# Reading Side-Chain Swaps in a Nanobody Against Acyl Carrier Protein

The nanobody covered a mostly helical face of bacterial acyl carrier protein, where exposed hydrophobic side chains lay among acidic and basic ones. All structures and effects on binding described here were computed rather than measured.

Target sequence: MTPQDIREEILDILSDIAPDDDLSELQDDKSFREQMELDSMDFLDIVMELRKRHRIQIPEEDYPNLASMNSTVEYLEPRMKDIQKV

Starting nanobody: ELQLVESGGGLVQAGGSLTVSCAASGFTISNYLAGWSRQAPGKERELVAMILRSGSTFYADTVEGRFTISRDNAKNTLYLQMNSLKPEDTAMYYCVALQLDDPDGIFKLTKYWGQGTQVTVSG

A model of the two together, with the target as the first chain:
């Protein structure tokens, strides 16, 4: 998956977790929590959806990388390089 | 305080079915990422199934299609329905609830474990 494919996947996961939030104006360089009504538990939901959809296991020491769209895509790109876009 | 109590384990023949339960007290299970792990003798604990706060579910490949996780919010209880049991499913089954906090911007994961319930599948 390309960085843009990964970005679209994360937006889809976020729309499932926070269906009432408007993601059309999400800024990729700001934290999700600055822009969305997410609690810390929502980050566990993201981790588990990535495991469910793509079998990606994110160790807990790496969770801080999921704070923004930019950091999430940078973290996932090398881990999803060989995964086909669904 | 926070407690998870598993029950329903036992001896079952291969091909059989068993339901294990996990009663939560001191917190509301639906506010947590909750699920089941298992540990067979001489092996590391492995994640079996999780249910997200949204109700979305995850299963390990080894149990997909045979096991079903569910949550009864009125009873504050988590269930694992295990069908088509195999001797390889023999393990201590643990209920787990995950809490993530981010004090000072550093994520801290806390895992709350039950004491486990033994499931033994004889061939």
């Amino acid at each position: 998956m390309t960085p843009q494919d990964i970005r679209e996947e994360i937006l889809d996961i976020l729309s499932d977790i926070a269906p009432d939030d408007d993601l059309s104006e999400l800024q990729d360089d700001k934290s999700f929590r600055e822009q969305m009504e997410l609690d810390s538990m929502d980050f566990l939901d993201i981790v588990m959806e990535l495991r469910k959809r793509h079998r990606i296991q994110i160790p807990e020491e790496d969770y801080p990388n999921l704070a923004s769209m930019n950091s999430t895509v940078e973290y996932l790109e090398p881990r999803m390089k060989d995964i086909q876009k669904v | 305080e926070l407690q998870l109590v598993e029950s329903g384990g036992g001896l079952v023949q291969a091909g059989g079915s068993l339901t294990v339960s996990c009663a939560a007290s001191g917190f509301t299970i639906s506010n947590y990422l909750a699920g089941w792990s298992r540990q067979a003798p001489g092996k590391e604990r492995e994640l079996v199934a999780m249910i997200l706060r949204s109700g979305s579910t995850f299963y390990a490949d080894t149990v997909e299609g045979r096991f079903t996780i569910s949550r009864d919010n009125a009873k504050n209880t988590l269930y694992l329905q295990m069908n088509s049991l195999k001797p390889e499913d023999t393990a201590m089954y643990y209920c787990v609830a995950l809490q993530l906090d981010d004090p000072d911007g550093i994520f801290k994961l806390t895992k709350y474990w039950g004491q486990g319930t033994q499931v033994t599948v004889s061939g």

Residues are numbered sequentially along each chain, not by an antibody scheme. Of the nanobody's three binding loops, CDR1 rested on target Leu44 and Met48. CDR2 reached from the target's acidic Asp39, Asp42 and Asp45 to its basic Arg51, Lys52 and Arg55, while CDR3 covered the area around target Phe43, Tyr63 and Pro64. Every swap was made in the binder, starting from the best design so far.

## 1. Phe107 to Tyr

Swapping Phe107 to Tyr in CDR3 was predicted to preserve engagement with the target. Phenylalanine had rested against target Phe43, Tyr63 and Pro64. Tyrosine kept both aromatic partners but lost the proline, while binder Leu100 picked up target Phe43. The added hydroxyl seemed tolerated without helping, and the starting design stayed.

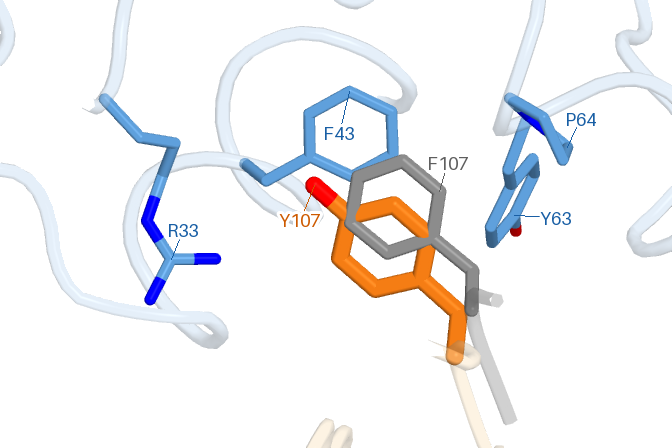
Phe107 to Tyr, with the old side chain gray, the new one orange, and target Arg33, Phe43, Tyr63 and Pro64 blue. Dashes in these pictures mark polar contacts in a single prediction; only those that persist from model to model count as bonds in the text.

## 2. Phe58 to Asn and Leu109 to Val

Together, Phe58 to Asn in CDR2 and Leu109 to Val in CDR3 made a poorer predicted binder. The phenylalanine had lain against target Met48, Arg51 and Lys52, and the leucine against target Leu44 and Glu60. Both swaps removed nonpolar surface, a plausible cost, but the mutant could not be placed reliably and was dropped.

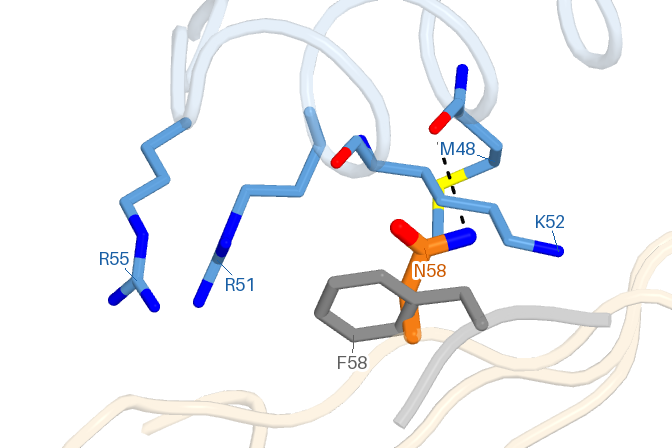
Phe58 to Asn beside target Met48, Arg51, Lys52 and Arg55.

## 3. Leu100 to Gln and Phe107 to Val

According to the prediction, the CDR3 mutant with Leu100 to Gln and Phe107 to Val bound worse than the best design so far. Between them, the original side chains had covered target Ser40, Phe43, Leu44, Tyr63 and Pro64. A polar amide and a short branch probably suited this oily patch poorly, although no dependable structure emerged to show it.

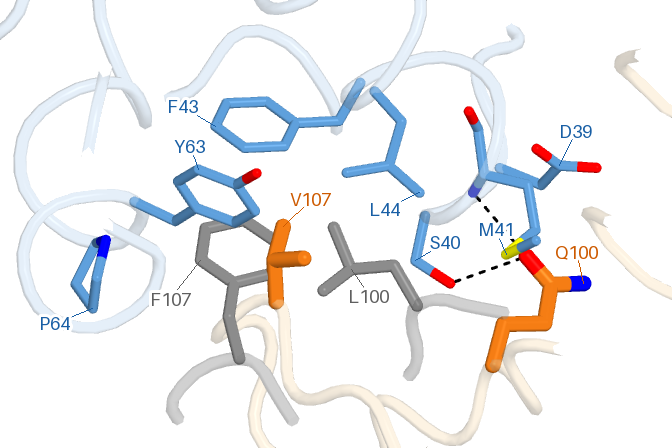
Leu100 to Gln and Phe107 to Val near target Ser40, Phe43, Leu44, Tyr63 and Pro64.

## 4. Leu98 to Phe and Asp102 to Lys

In the calculations, Leu98 to Phe with Asp102 to Lys, both in CDR3, appeared to compromise binding. The leucine had only grazed target Met41 and Leu44, whereas the aspartate had formed a salt bridge with target Arg33. Charge repulsion or the bulkier ring could have been responsible, but the mutant's position was too uncertain to tell. Neither swap was kept.

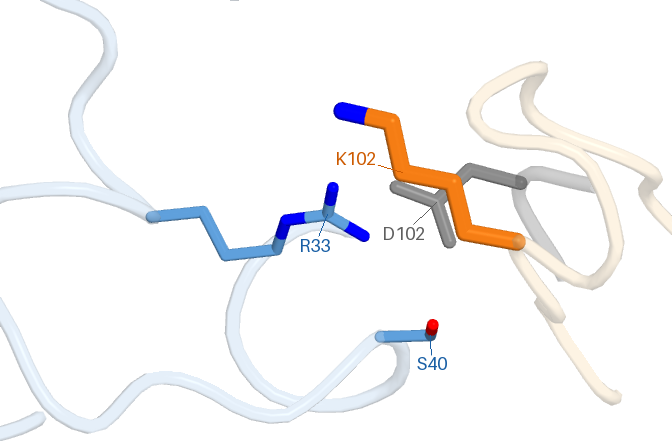
Asp102 to Lys beside target Arg33 and Ser40.

## 5. Asp102 to Ile

The computed verdict on Asp102 to Ile alone was beneficial. This CDR3 position gave up its salt bridge with target Arg33 and settled against target Ser40 and Phe43. Exposed salt bridges often contribute little because water competes for both charges, so covering the target's ring was probably the better trade. This mutant became the best design so far.

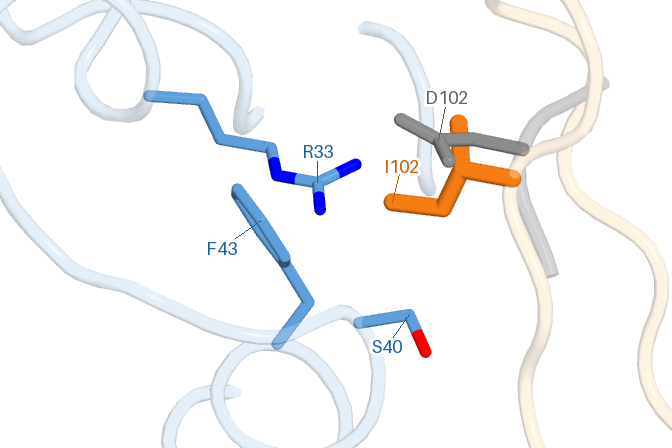
Asp102 to Ile with target Arg33, Ser40 and Phe43.

## 6. Phe58 to Val and Gln99 to Tyr

Next to the best design so far, the mutant with Phe58 to Val in CDR2 and Gln99 to Tyr in CDR3 was predicted to bind better. Valine retained the ring's contacts with target Met48, Arg51 and Lys52. Tyrosine leaned on target Met41, which glutamine had scarcely reached, and binder Asp61 gained packing against target Arg55. Covering the methionine may have helped, though neither swap was tested alone. Both were carried forward.

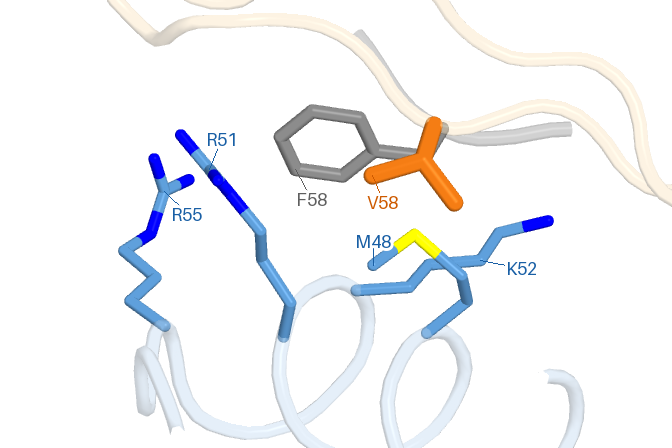
Phe58 to Val among target Met48, Arg51, Lys52 and Arg55.

## 7. Leu33 to Val and Leu100 to Tyr

With Leu33 to Val in CDR1 and Leu100 to Tyr in CDR3, engagement was expected to be severely impaired. Both positions kept their partners, and binder Leu98 gained contact with target Leu44. However, binder Phe107 lost target Phe43 and Tyr63, suggesting that the larger tyrosine crowded its neighbor off the aromatic patch. The pair was discarded.

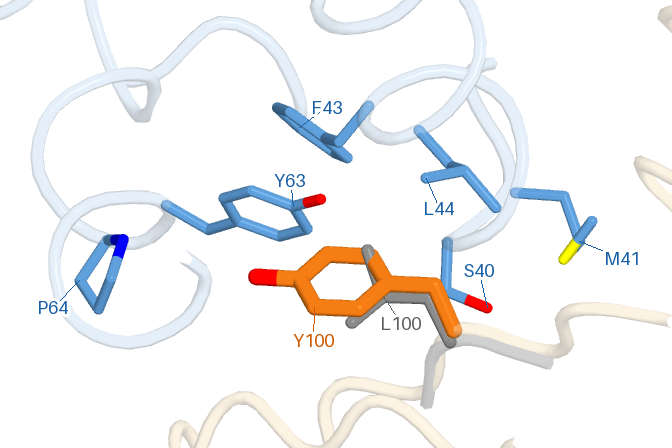
Leu100 to Tyr near target Ser40, Phe43, Leu44 and Tyr63.

## 8. Phe107 to Leu

Relative to the best design so far, Phe107 to Leu made a poorer binder in the model. Leucine still met target Tyr63 and Pro64 but missed Phe43. Binder Ile102 also lost that ring, and binder Asp61 lost its packing on target Arg55. Since tyrosine had been tolerated, an aromatic side chain here may have supported the surrounding contacts. Phe107 stayed.

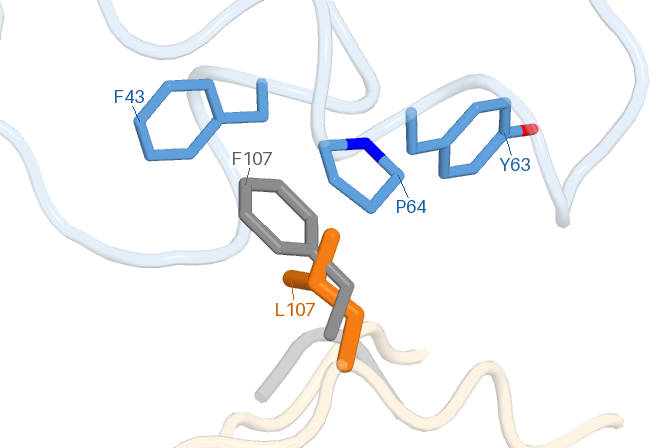
Phe107 to Leu facing target Phe43, Tyr63 and Pro64.

## 9. Thr57 to Ser and Phe107 to Met

The prediction had the mutant with Thr57 to Ser in CDR2 and Phe107 to Met in CDR3 binding worse, and it was set aside. Serine kept the backbone hydrogen bond to target Lys52, and methionine reached target Phe43, Tyr63 and Pro64 as before. The contacts did not explain the decline, though it fitted a preference for a ring at position 107.

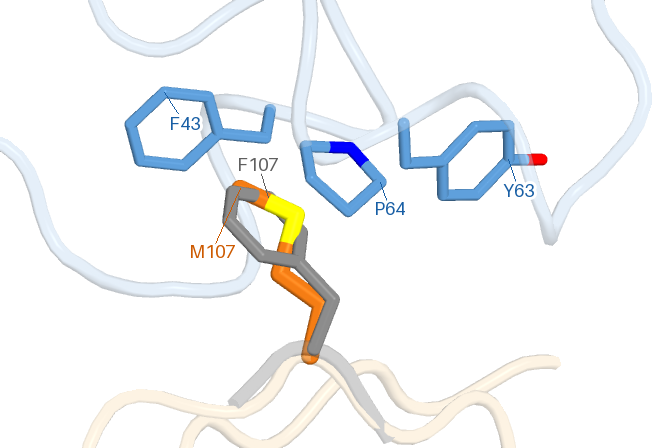
Phe107 to Met facing target Phe43, Tyr63 and Pro64.

## 10. Leu52 to Ile and Thr57 to Phe

The CDR2 swaps Leu52 to Ile and Thr57 to Phe appeared to weaken modelled binding. Isoleucine held on to target Asp45 and Met48 and added Glu49. Phenylalanine merely brushed target Lys52, and the backbone hydrogen bond there disappeared. That loss was a plausible cause, since a side chain can shift its own backbone, but the isoleucine could not be cleared. Neither swap was retained.

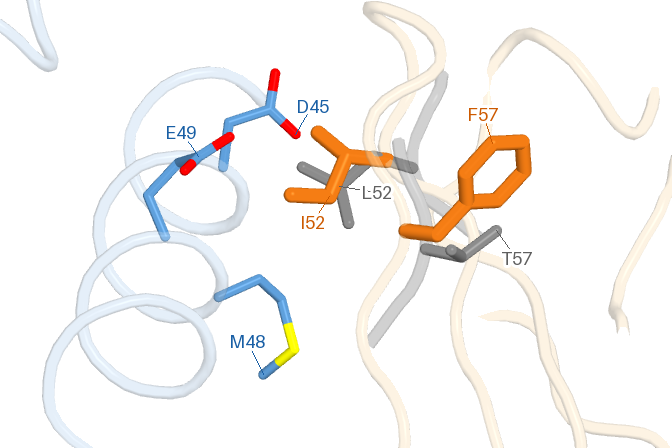
Leu52 to Ile and Thr57 to Phe with target Asp45, Met48 and Glu49.

## 11. Asn31 to Phe and Tyr32 to Val

Asn31 to Phe with Tyr32 to Val was judged inconsequential for predicted binding. Both CDR1 positions only skimmed target Met41, before and after. They apparently lay too near the rim for these changes in size and polarity to matter, and the best design so far stood.

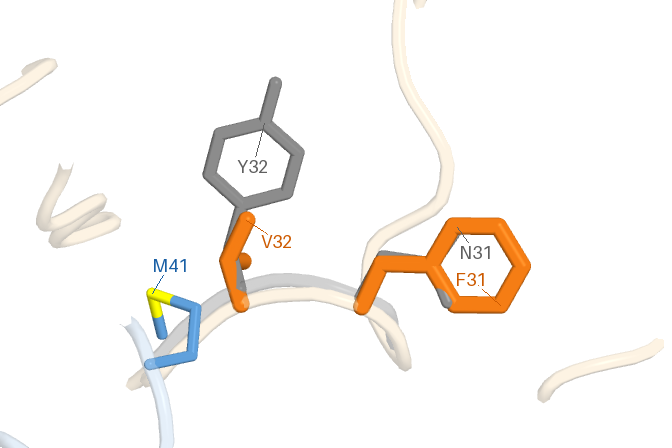
Asn31 to Phe and Tyr32 to Val near target Met41.

## 12. Leu33 to Val and Ser54 to Arg

Compared with the best design so far, the mutant with Leu33 to Val in CDR1 and Ser54 to Arg in CDR2 bound better in the model. Valine maintained contact with target Leu44 and Met48. Serine had lacked a consistent partner, whereas arginine reached target Ile17, presumably using its long hydrocarbon stem. Both swaps were adopted, without separate credit. Valine's presence here also pointed to Tyr100 as the likelier problem in mutant 7.

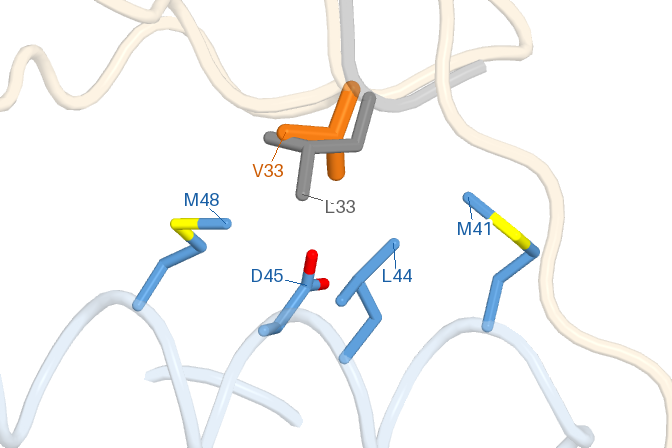
Leu33 to Val beside target Met41, Leu44, Asp45 and Met48.

## 13. Lys108 to Ala and Leu109 to Lys

Taking on Lys108 to Ala and Leu109 to Lys in CDR3 was predicted to impair engagement greatly. Lys108 had hardly met target Glu60, but Leu109 had nestled against target Leu44, Glu60 and Tyr63, with a backbone hydrogen bond to the glutamate. Putting a charge into that largely nonpolar site seemed the likelier cost. The mutant yielded no trustworthy bound arrangement and was rejected.

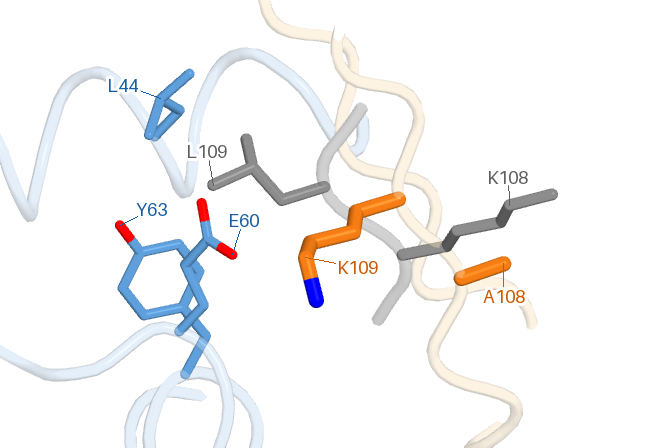
Lys108 to Ala and Leu109 to Lys with target Leu44, Glu60 and Tyr63.

## 14. Leu98 to Glu and Tyr99 to Leu

Leu98 to Glu with Tyr99 to Leu, both in CDR3, made a roughly equivalent predicted binder. Position 98 went from resting on target Leu44 to glancing contact with it and Met41, while the new Leu99 still covered target Met41. This suggested that position 98 contributed little and that position 99 did not require a ring. The swaps were not carried forward.

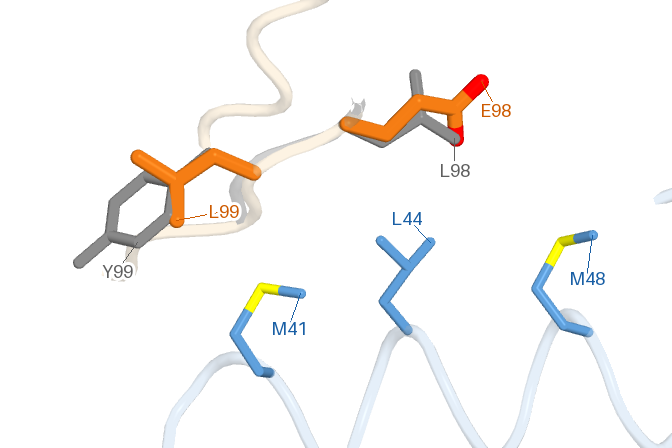
Leu98 to Glu and Tyr99 to Leu near target Met41, Leu44 and Met48.

## 15. Arg53 to Leu

According to the prediction, the Arg53 to Leu mutant bound far worse than the best design so far. This CDR2 arginine had formed salt bridges with target Asp39, Asp42 and Asp45. Leucine still touched target Met41, and met Asp45 through packing and a backbone hydrogen bond, but offered no countercharge. The clustered acids probably needed one when covered, and Arg53 stayed.

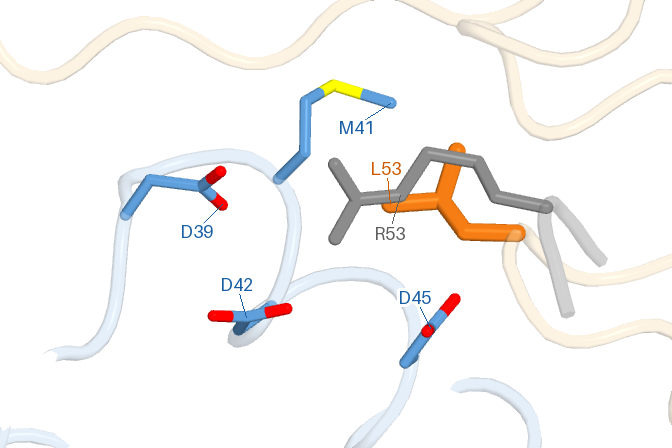
Arg53 to Leu among target Asp39, Met41, Asp42 and Asp45.

## 16. Leu100 to Ala

Leu100 to Ala in CDR3 appeared to compromise computed binding. Alanine kept the backbone hydrogen bond to target Ser40 and the contact with Leu44, and added Met41, but fell short of Phe43 and Tyr63. Binder Phe107 also lost target Phe43 and Pro64. Leucine, which was retained, seemed both to fill its own site and to brace its neighbor.

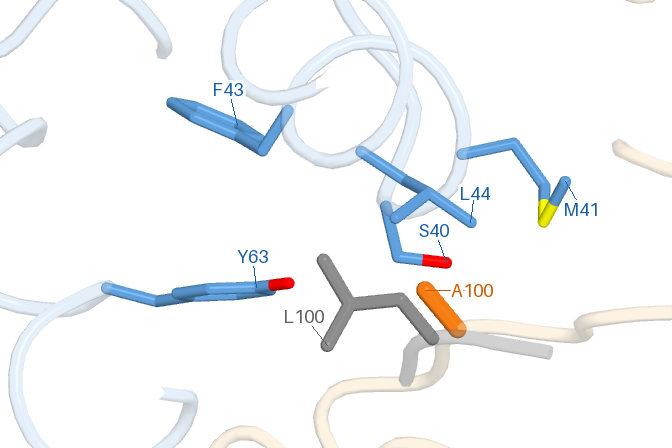
Leu100 to Ala with target Ser40, Met41, Phe43, Leu44 and Tyr63.

## 17. Tyr32 to Ile and Val58 to Trp

The computed verdict on Tyr32 to Ile in CDR1 with Val58 to Trp in CDR2 was strongly detrimental. Position 32 remained at the fringe of target Met41. Tryptophan kept target Arg51 and Lys52 but lost Met48, as did binder Val33. In the binder's framework, Leu47 parted from target Arg51, and Glu64 lost its salt bridge to target Arg55. The bulky indole may have wedged this side open, and the mutant was dropped.

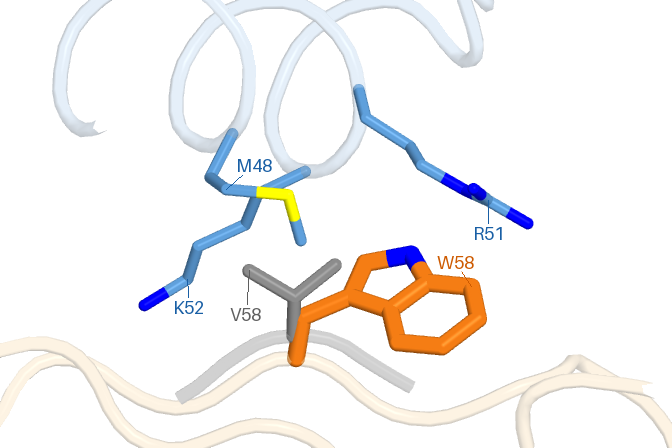
Val58 to Trp beside target Met48, Arg51 and Lys52.

## The resulting design

Mutant 12 was the best overall, carrying Leu33 to Val, Ser54 to Arg, Phe58 to Val, Gln99 to Tyr and Asp102 to Ile. It was predicted to bind far better than the start, with moderate confidence in its modelled interface.

Final nanobody: ELQLVESGGGLVQAGGSLTVSCAASGFTISNYVAGWSRQAPGKERELVAMILRRGSTVYADTVEGRFTISRDNAKNTLYLQMNSLKPEDTAMYYCVALYLDIPDGIFKLTKYWGQGTQVTVSG

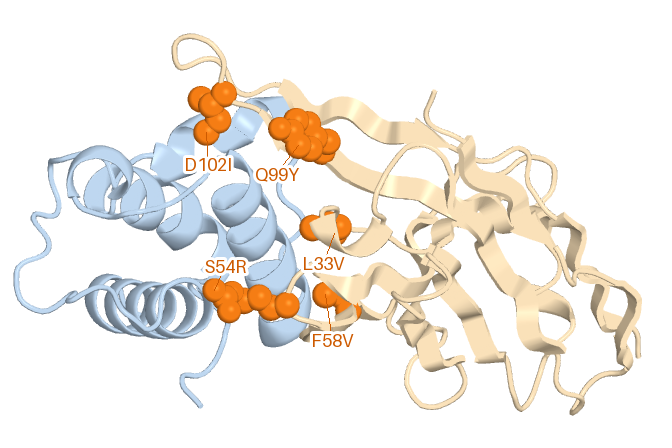
The whole final complex, with the target pale blue, the binder pale orange, and side chains that differ from the start as orange spheres.

## What this target wants from a binder

The predictions favored hydrophobic CDR3 side chains over target Phe43, Leu44, Tyr63 and Pro64: a medium-sized leucine at binder position 100, isoleucine rather than aspartate at 102, an aromatic ring at 107 and probably leucine at 109. Valines at 33 and 58 sufficed around target Met48, and either tyrosine or leucine at 99 covered target Met41. These residues, like Arg54 against target Ile17, were assessed only in paired swaps.

Among polar contacts, the predictions most clearly favored binder Arg53 facing the target's aspartate cluster. The best design also kept hydrogen bonds from binder Ser56 and the Thr57 backbone to target Lys52, and salt bridges from binder Asp61 and Glu64 to target Arg55.

The clearest changes to avoid were removing the charge at binder position 53, shrinking 100 and giving up the ring at 107. Paired swaps also argued against tyrosine at 100, tryptophan at 58 and lysine at 109. Added nonpolar surface was favored only where it left neighboring contacts largely in place.